# Reading a minibinder interface, mutation by mutation

Our target is the cytotoxic translational repressor of a toxin-antitoxin stability system from Opitutae.

Target sequence: MESENAQTLSRRARGLYQVTFSDHSMRELNKLPVENQLDLVDKISNVTPAQLSEPDEAIGRFHREGITYYRVRAGDFRCYFEIKGDTLYAHYILHKNSLTDFIYRNKLPVTTETMVEQHKSFWKYLETLKKNDPS

Starting binder sequence: SKEEVLEMIKENREILKKEEGKFSKEELARFKSYLSKLERAVKGGIPPNVQVYKNKAEAIGKLIIEEIEAN

Modelled complex:
């Protein structure tokens, strides 16, 4: 896919991805207060390949069923995404309280958010959110 | 398009400048910050999700107008 317009070329020169939101993540984004929406789109739109190659606290990296997922934080919110070529595809947006509620409901030991994100049951829970989305 | 969203941002900045006296210092800083965050995002993430960014520009504009009308 070769639609190499000026915007795409400019993003490649800056090392930025073309951002896409799934229908589910877009609906979740639109439910948030405007300030939180702006924080998320700012963070997501400015993710660079260098950040993804060097995982740290700001950018989590997780392997699940043959797919590499990433997580960025924007204040109290987390966005889970994958990279498809030059495209950043945002799958899920959650409040940090959803992770802590998950720990409590599943009686997990005291642990970090990163450790929660490695559990298969957490990713199964995320899939149920997408499945239960009215469209 | 990206250009359409950037024009919306420019228009909102012009309104903020023109109606400056109707905003507190904190309100001006907040709306300027919103517009700057959107501008950074738009320059990063176009074209498949341009409607998301257009919707955010409209939301910012609505908040600006609501504040003007409250004063």
């Amino acid at each position: 896919m070769e639609s190499e317009n000026a915007q795409t070329l400019s993003r490649r020169a800056r090392g930025l991805y073309q951002v896409t939101f799934s229908d589910h993540s877009m609906r979740e984004l639109n439910k948030l207060p405007v300030e939180n929406q702006l924080d998320l789109v700012d963070k997501i739109s400015n993710v660079t390949p260098a950040q993804l190659s060097e995982p740290d606290e700001a950018i989590g990296r997780f392997h699940r069923e043959g797919i590499t997922y990433y997580r960025v934080r924007a204040g109290d919110f987390r966005c889970y995404f994958e990279i498809k070529g030059d495209t950043l595809y945002a799958h899920y947006i959650l409040h940090k309280n959803s992770l802590t509620d998950f720990i409590y409901r599943n009686k997990l030991p005291v642990t970090t958010e990163t450790m929660v994100e490695q559990h298969k049951s957490f990713w199964k829970y995320l899939e149920t959110l997408k499945k239960n989305d009215p469209s | 398009s990206k250009e359409e969203v950037l024009e919306m941002i420019k228009e909102n900045r012009e309104i903020l400048k023109k109606e400056e006296g109707k905003f507190s210092k904190e309100e001006l800083a907040r709306f300027k910050s919103y517009l700057s965050k959107l501008e950074r995002a738009v320059k990063g993430g176009i074209p498949p999700n341009v409607q998301v960014y257009k919707n955010k520009a409209e939301a910012i504009g609505k908040l600006i107008i609501e504040e003007i009308e409250a004063n």

Every structure and outcome we discuss is a model's prediction, and none has been tested by experiment.

## Step 1: Tyr53Gly

Where Tyr53Gly is made, this binder's predicted affinity slips. We are in its third helix, and neither version has a reliable placement on the target, so we have no contacts to compare. Replacing an aromatic ring with flexible glycine may weaken the helix itself. The starting design remains the running best.

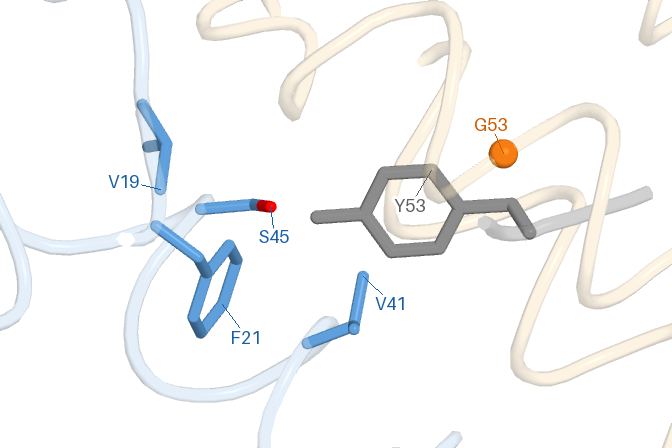
Binder Tyr53Gly, with the old side chain gray, the new residue orange, and target Val19, Phe21, Val41 and Ser45 blue. Only one of the repeated predictions is pictured each time, with dashes for its possible hydrogen bonds; a bond that most other predictions lack is treated as absent in the text.

## Step 2: Gly44Thr

Once Gly44Thr is introduced, the modelled interaction with the target weakens. Again, neither form docks convincingly. This position ends the binder's second helix, and glycine can make turns that a branched residue like threonine resists, which could account for the loss. We keep the glycine.

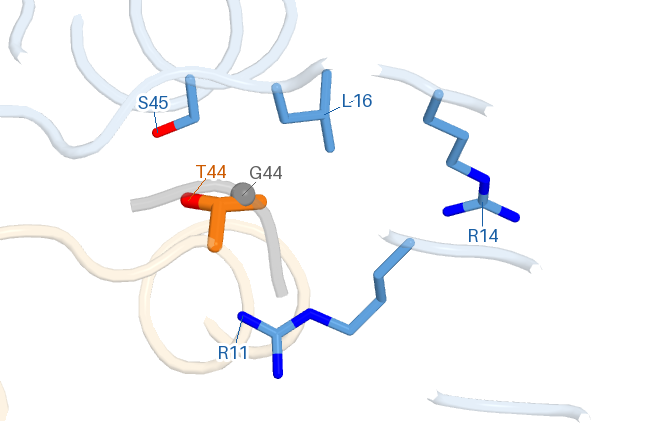
Binder Gly44Thr, shown with target Arg11, Arg14, Leu16 and Ser45.

## Step 3: Lys37Ile and Leu38Tyr

Our calculations indicate that Lys37Ile and Leu38Tyr together disfavor complex formation. The binder's second helix loses a positive charge and gains a bulky ring next door. With the docking uncertain and both mutations arriving at once, we cannot say which does the harm. Neither goes forward.

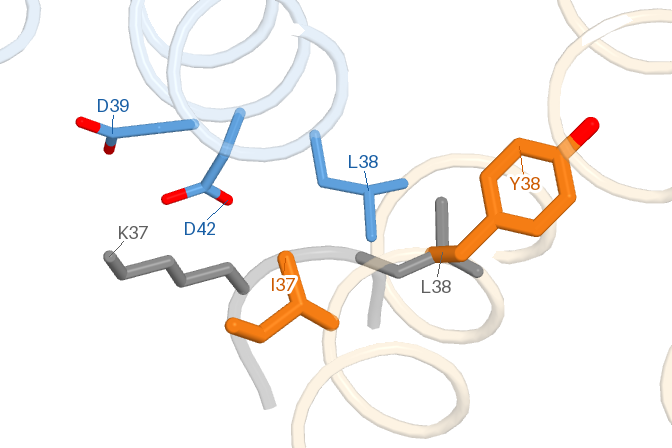
Binder Lys37Ile and Leu38Tyr, shown with the target's Leu38, Asp39 and Asp42.

## Step 4: Ala41Glu

According to the structural model, Ala41Glu decreases binding to the target. A methyl group on the binder's second helix becomes a longer, negatively charged side chain, which is costly to bury without a partner. We have no trustworthy contacts to tell us whether that happens here, and alanine stays.

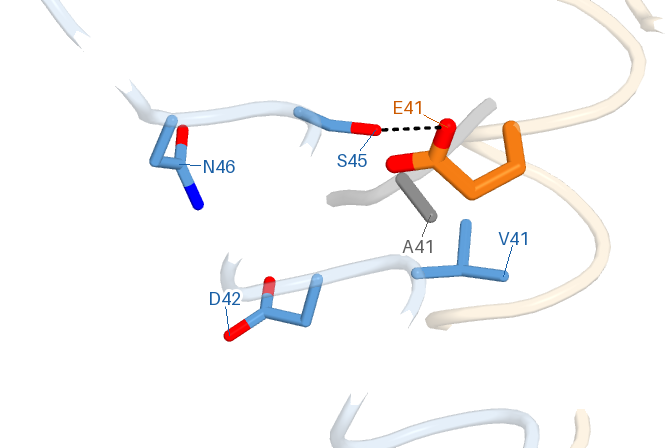
Binder Ala41Glu, shown with target Val41, Asp42, Ser45 and Asn46.

## Step 5: Asn49Glu

Against the target, the Asn49Glu form is predicted to perform worse than the running best. This residue sits in the loop before the binder's third helix. Asparagine's side chain can both donate and accept hydrogen bonds, whereas glutamate's only accepts. That may matter, but the complex is too uncertain to show it. We retain asparagine.

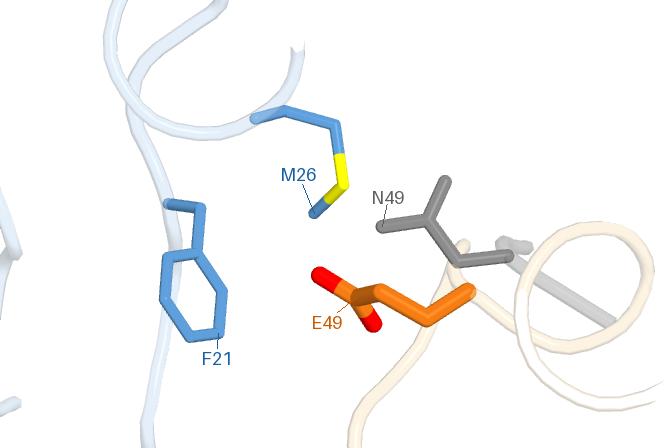
Binder Asn49Glu with target Phe21 and Met26, the old binder overlaid on the new pose.

## Step 6: Lys2Arg and Leu38Val

Where Lys2Arg and Leu38Val are made, the computed affinity drops. The first preserves a positive charge on the binder's first helix; the second puts a shorter residue, less suited to helices, into its second. Poorer packing is conceivable, but we have no dependable contacts and cannot separate the two. We drop both.

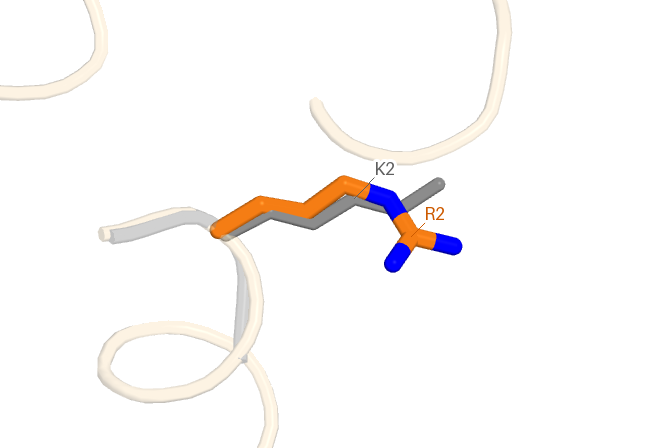
Binder Lys2Arg, the old binder overlaid on the new pose, with no target residue near enough to draw.

## Step 7: Ile60Trp

Once Ile60Trp is introduced, the interaction is expected to weaken. This site on the binder's third helix stays hydrophobic but must now house a large, rigid double ring. Crowding is a reasonable guess, although the model settles on no clear arrangement for either form. Isoleucine remains.

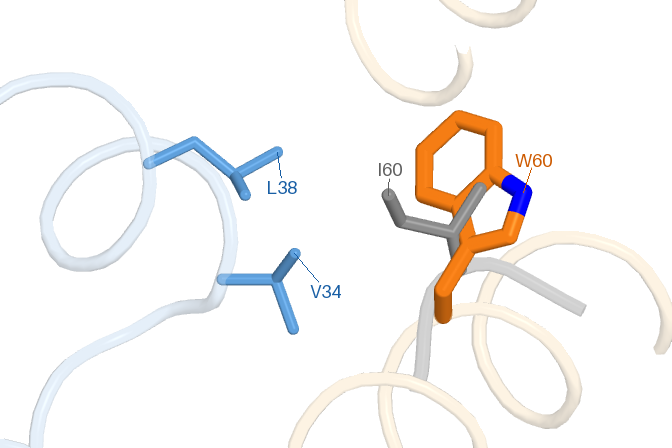
Binder Ile60Trp, shown with target Val34 and Leu38.

## Step 8: Ala41Thr and Ile46Met

Our calculations indicate that Ala41Thr with Ile46Met makes complex formation less favorable. The binder's second helix gains a branched, polar side chain, while the following loop trades one sizeable hydrophobic residue for another. Without a credible docking, the loss goes unexplained, and we continue from the starting design.

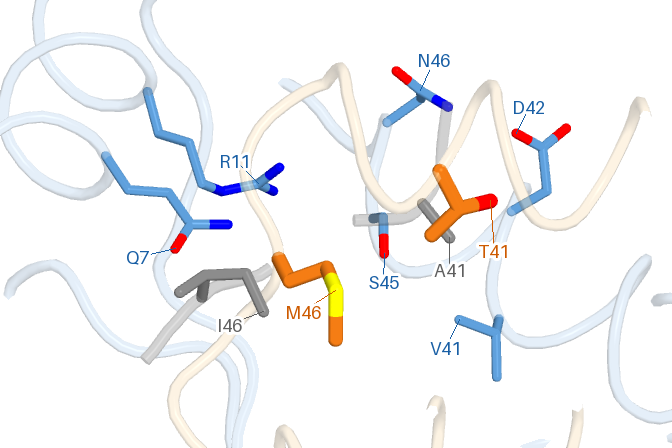
Binder Ala41Thr and Ile46Met, shown with target Gln7, Arg11, Val41, Asp42, Ser45 and Asn46.

## Step 9: Ile46Gly

According to the structural model, Ile46Gly increases binding to the target. We now have a placement clear enough to read, and in it the binder's Gly46 only grazes target Tyr17 and Gln18.

How can removing a side chain help? Glycine offers almost no contact of its own, so the benefit is probably indirect: less bulk and more backbone freedom may let the loop settle against the target. This variant becomes the running best.

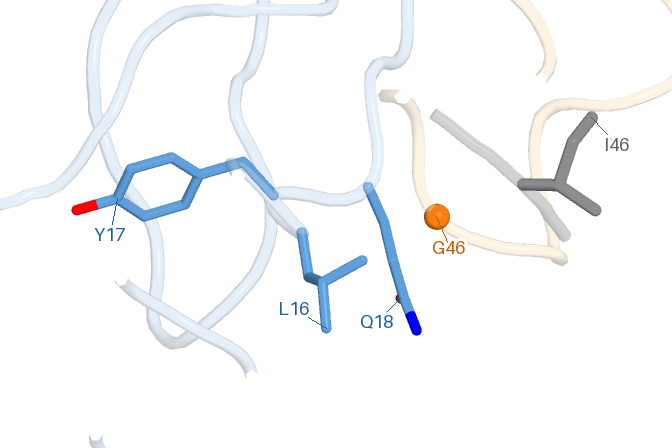
Binder Ile46Gly with target Leu16, Tyr17 and Gln18, the old binder overlaid on the new pose.

## Step 10: Pro48Ser and Lys56Thr

Against the target, the form with Pro48Ser and Lys56Thr is predicted to perform far better than the running best. Take the binder's loop first. Pro48 merely brushes target Gln18. Ser48 makes a backbone-to-backbone hydrogen bond with target Val19, and also hydrogen bonds to that residue's backbone and to target Thr20. These residues lie in a strand, and serine offers them a backbone NH and a hydroxyl, both absent from proline.

On the binder's third helix, Lys56 hydrogen bonds to target Asn30 and Gln37 and lies against Gln37 and Leu38. The shorter Thr56 retains the bond to target Gln37 and the contact with target Leu38.

The whole binder also shifts. Its Gly45 backbone gains a hydrogen bond to target Arg11, and its Pro47 settles onto target Val19 and Val41. In exchange, binder Lys37 and Arg40 lose their respective salt bridges to target Asp39 and Asp42, and binder Ala41 draws away from target Val41. Strand pairing is an attractive explanation, but neither mutation can take the credit alone. Both go forward.

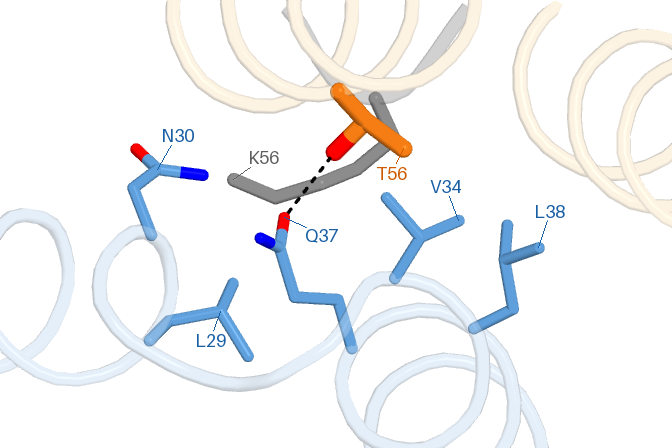
Binder Lys56Thr, shown with target Leu29, Asn30, Val34, Gln37 and Leu38.

## Step 11: Gly46Met and Gln51Ile

Where Gly46Met and Gln51Ile are made, predicted affinity falls sharply. In the binder's loop, Gly46 skims target Arg11 and Ser45, whereas methionine presses against target Gln18 and Val19. On the third helix, binder position 51 contacts target Met26 either way.

Notice the neighbor, though: binder Pro47 loses its packing against target Val19, Phe21 and Val41. Methionine may gain its contacts by displacing that proline, although Gln51Ile could share the blame. We keep neither.

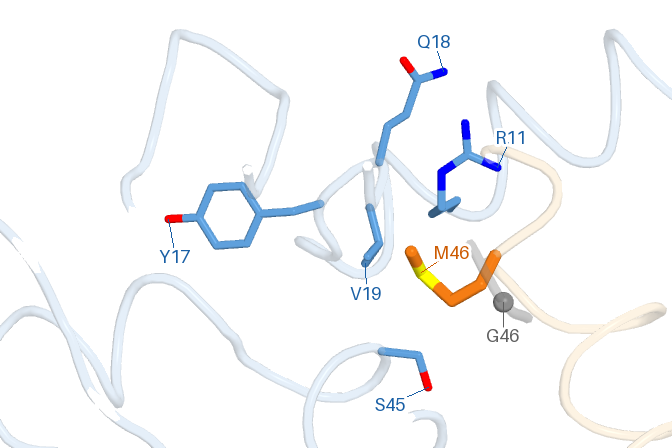
Binder Gly46Met, shown with target Arg11, Tyr17, Gln18, Val19 and Ser45.

## Step 12: Asn55Arg

Once Asn55Arg is introduced, the modelled interaction weakens greatly. Asn55, on the binder's third helix, both rests against target Asn30 and hydrogen bonds to it. Arginine keeps the contact but loses the bond, and the link from the binder's Gly45 backbone to target Arg11 also disappears. The spacing seems to suit a short amide, which arginine would overshoot. Asparagine stays.

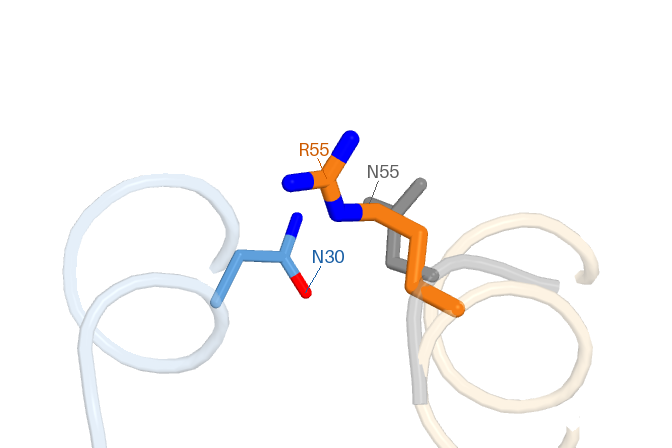
Binder Asn55Arg, shown with target Asn30.

## Step 13: Ala41Leu

Our calculations indicate that Ala41Leu favors complex formation with the target. From the binder's second helix, alanine scarcely reaches target Val41. Leucine fits against both that valine and target Asp42, apparently filling a gap.

Recall that glutamate fares worse here, as does threonine in a paired mutation, though both on the starting design. A nonpolar side chain with some reach would make sense of all this: it covers the valine without setting a negative charge beside the aspartate. Leu41 joins the running best.

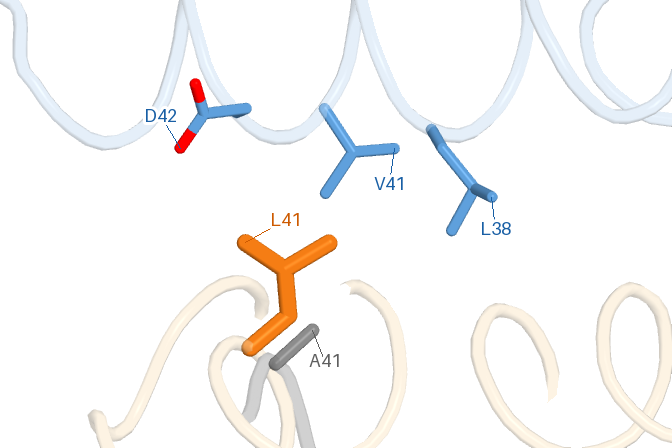
Binder Ala41Leu, shown with target Leu38, Val41 and Asp42.

## Step 14: Tyr34Asn

According to the structural model, Tyr34Asn leaves binding essentially unaffected. Tyr34, on the binder's second helix, lies across target Val34, Glu35 and Leu38. Asparagine gives up the valine, keeps the other contacts and adds a hydrogen bond to target Glu35.

Elsewhere, binder Arg30 gains a salt bridge to target Glu35, and binder Leu41 reaches target Leu38. Meanwhile, binder Gly45 loses its bond to target Arg11, and binder Pro47 leaves target Val19. Gains and losses appear to cancel, and we stay with tyrosine.

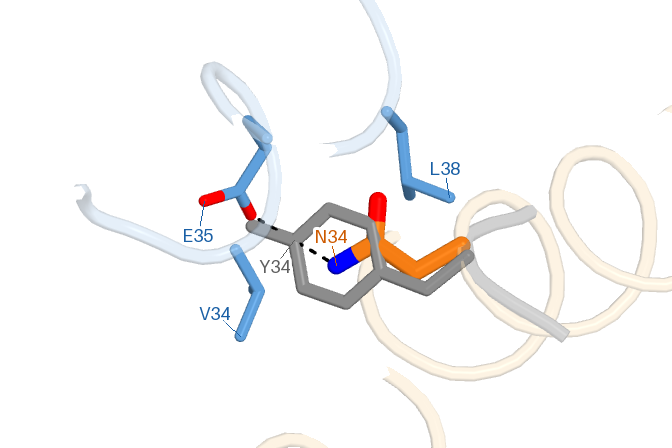
Binder Tyr34Asn, shown with target Val34, Glu35 and Leu38.

## Step 15: Gly46Leu

Against the target, the Gly46Leu form is computed to perform worse than the running best. The binder's glycine lightly touches target Arg11, Val19 and Ser45. Leucine makes firmer contact with that serine, but binder Val52 loses its packing against target Leu29.

Glycine thus outranks isoleucine and leucine in single comparisons, and the methionine variants are consistent with that. We can infer that this loop position needs to be small or flexible, and we keep Gly46.

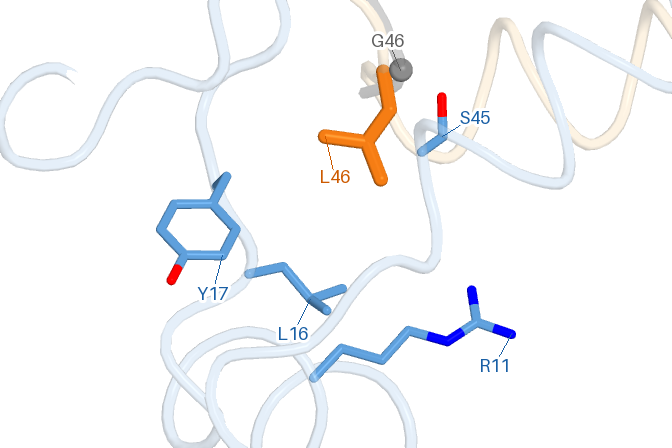
Binder Gly46Leu, shown with target Arg11, Leu16, Tyr17 and Ser45.

## Step 16: Ala59Pro

Where Ala59Pro is made, the expected affinity drops steeply. Alanine hardly meets target Val34, while proline sits against it. Binder Arg40 gains a salt bridge to target Asp42 and binder Asn49 reaches target Met26, although binder Leu63 loses target Val34.

Those contacts alone do not explain so large a loss. Proline lacks the backbone NH that a helix relies on, so it probably distorts the binder's third helix. We retain alanine.

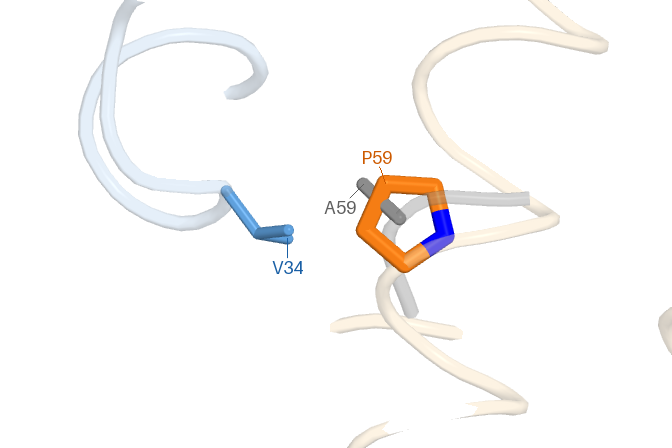
Binder Ala59Pro, shown with target Val34.

## Step 17: Ser48Phe

Once Ser48Phe is introduced, the predicted interaction weakens. The binder's loop keeps its backbone pairing with target Val19, and the new ring leans on target Gln18. But serine's additional hydrogen bonds, to the target's Val19 backbone and Thr20, are gone. This suggests that a small hydroxyl is worth more beside this strand than added nonpolar surface. Serine stays.

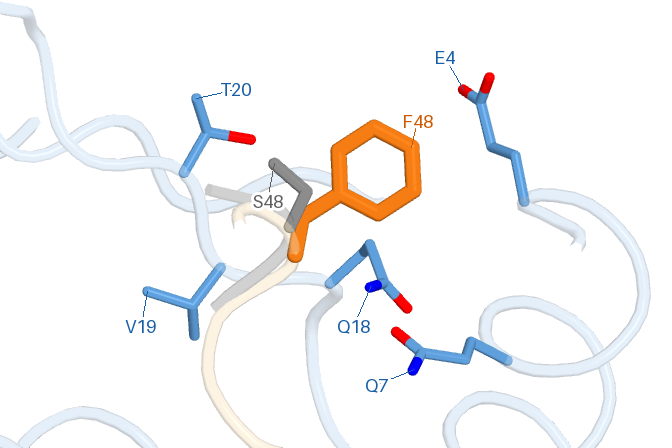
Binder Ser48Phe, shown with target Glu4, Gln7, Gln18, Val19 and Thr20.

## Step 18: Glu7Ser

Our calculations indicate that Glu7Ser is roughly neutral toward complex formation. Neither residue at this site on the binder's first helix makes lasting contact with the target, which probably explains the indifference. Binder Leu41 picks up a contact with target Leu38, without evident benefit, and the mutation is not carried forward.

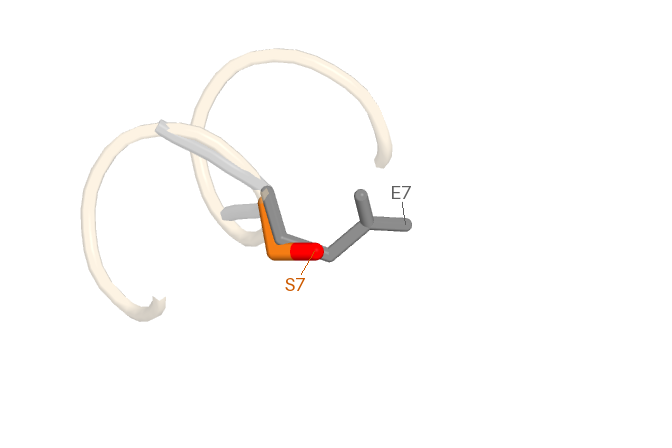
Binder Glu7Ser, with no target residue close enough to show.

## The resulting design

The best design overall carries Ala41Leu, Ile46Gly, Pro48Ser and Lys56Thr. It is predicted to bind far better than the starting design, with a confidently modelled interface.

Final binder sequence: SKEEVLEMIKENREILKKEEGKFSKEELARFKSYLSKLERLVKGGGPSNVQVYKNTAEAIGKLIIEEIEAN

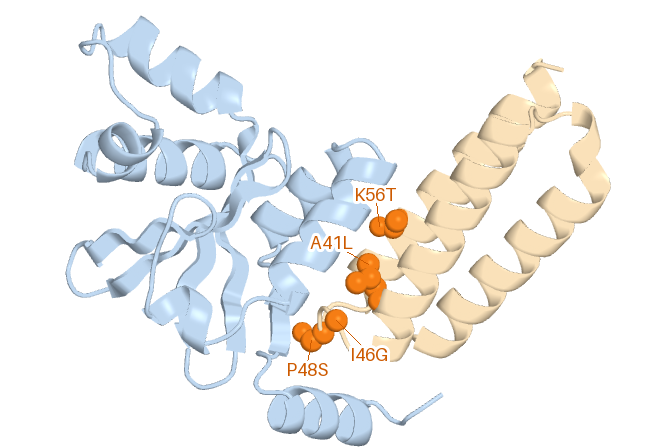
The whole final complex, with the target pale blue, the binder pale orange, and side chains that differ from the start as orange spheres.

So what does this target want? Along its strand, the predictions favor a close-fitting binder loop. That means glycine at 46, Pro47 against target Val19, Phe21 and Val41, and small polar side chains next: Ser48 bonding to target Val19 and Thr20, and Asn49 to the backbone of target Phe21. Just upstream, the backbone of binder residues 42 to 45 hydrogen bonds to target Gln7 and Arg11.

Along the target's helices, the predictions favor nonpolar packing with short hydrogen-bonding groups beside it. Binder Leu41 covers target Val41 and Asp42, binder Val52 meets target Phe21, Met26 and Leu29, and binder Ile60 and Leu63 rest on target Val34. Binder Tyr34, Lys37 and Leu38 gather around target Leu38, though asparagine does about as well at 34. Binder Asn55 bonds to target Asn30, and binder Thr56 to target Gln37, although the threonine is never assessed alone.

On the binder, the predictions argue against bulk at 46, large rings at 48 or 60, glutamate at 41 or 49, arginine at 55, threonine at 44, and helix breakers at 53 or 59. They favor extra bulk where it appears to fill a gap, as at 41, while leaving the loop's hold on the target strand intact.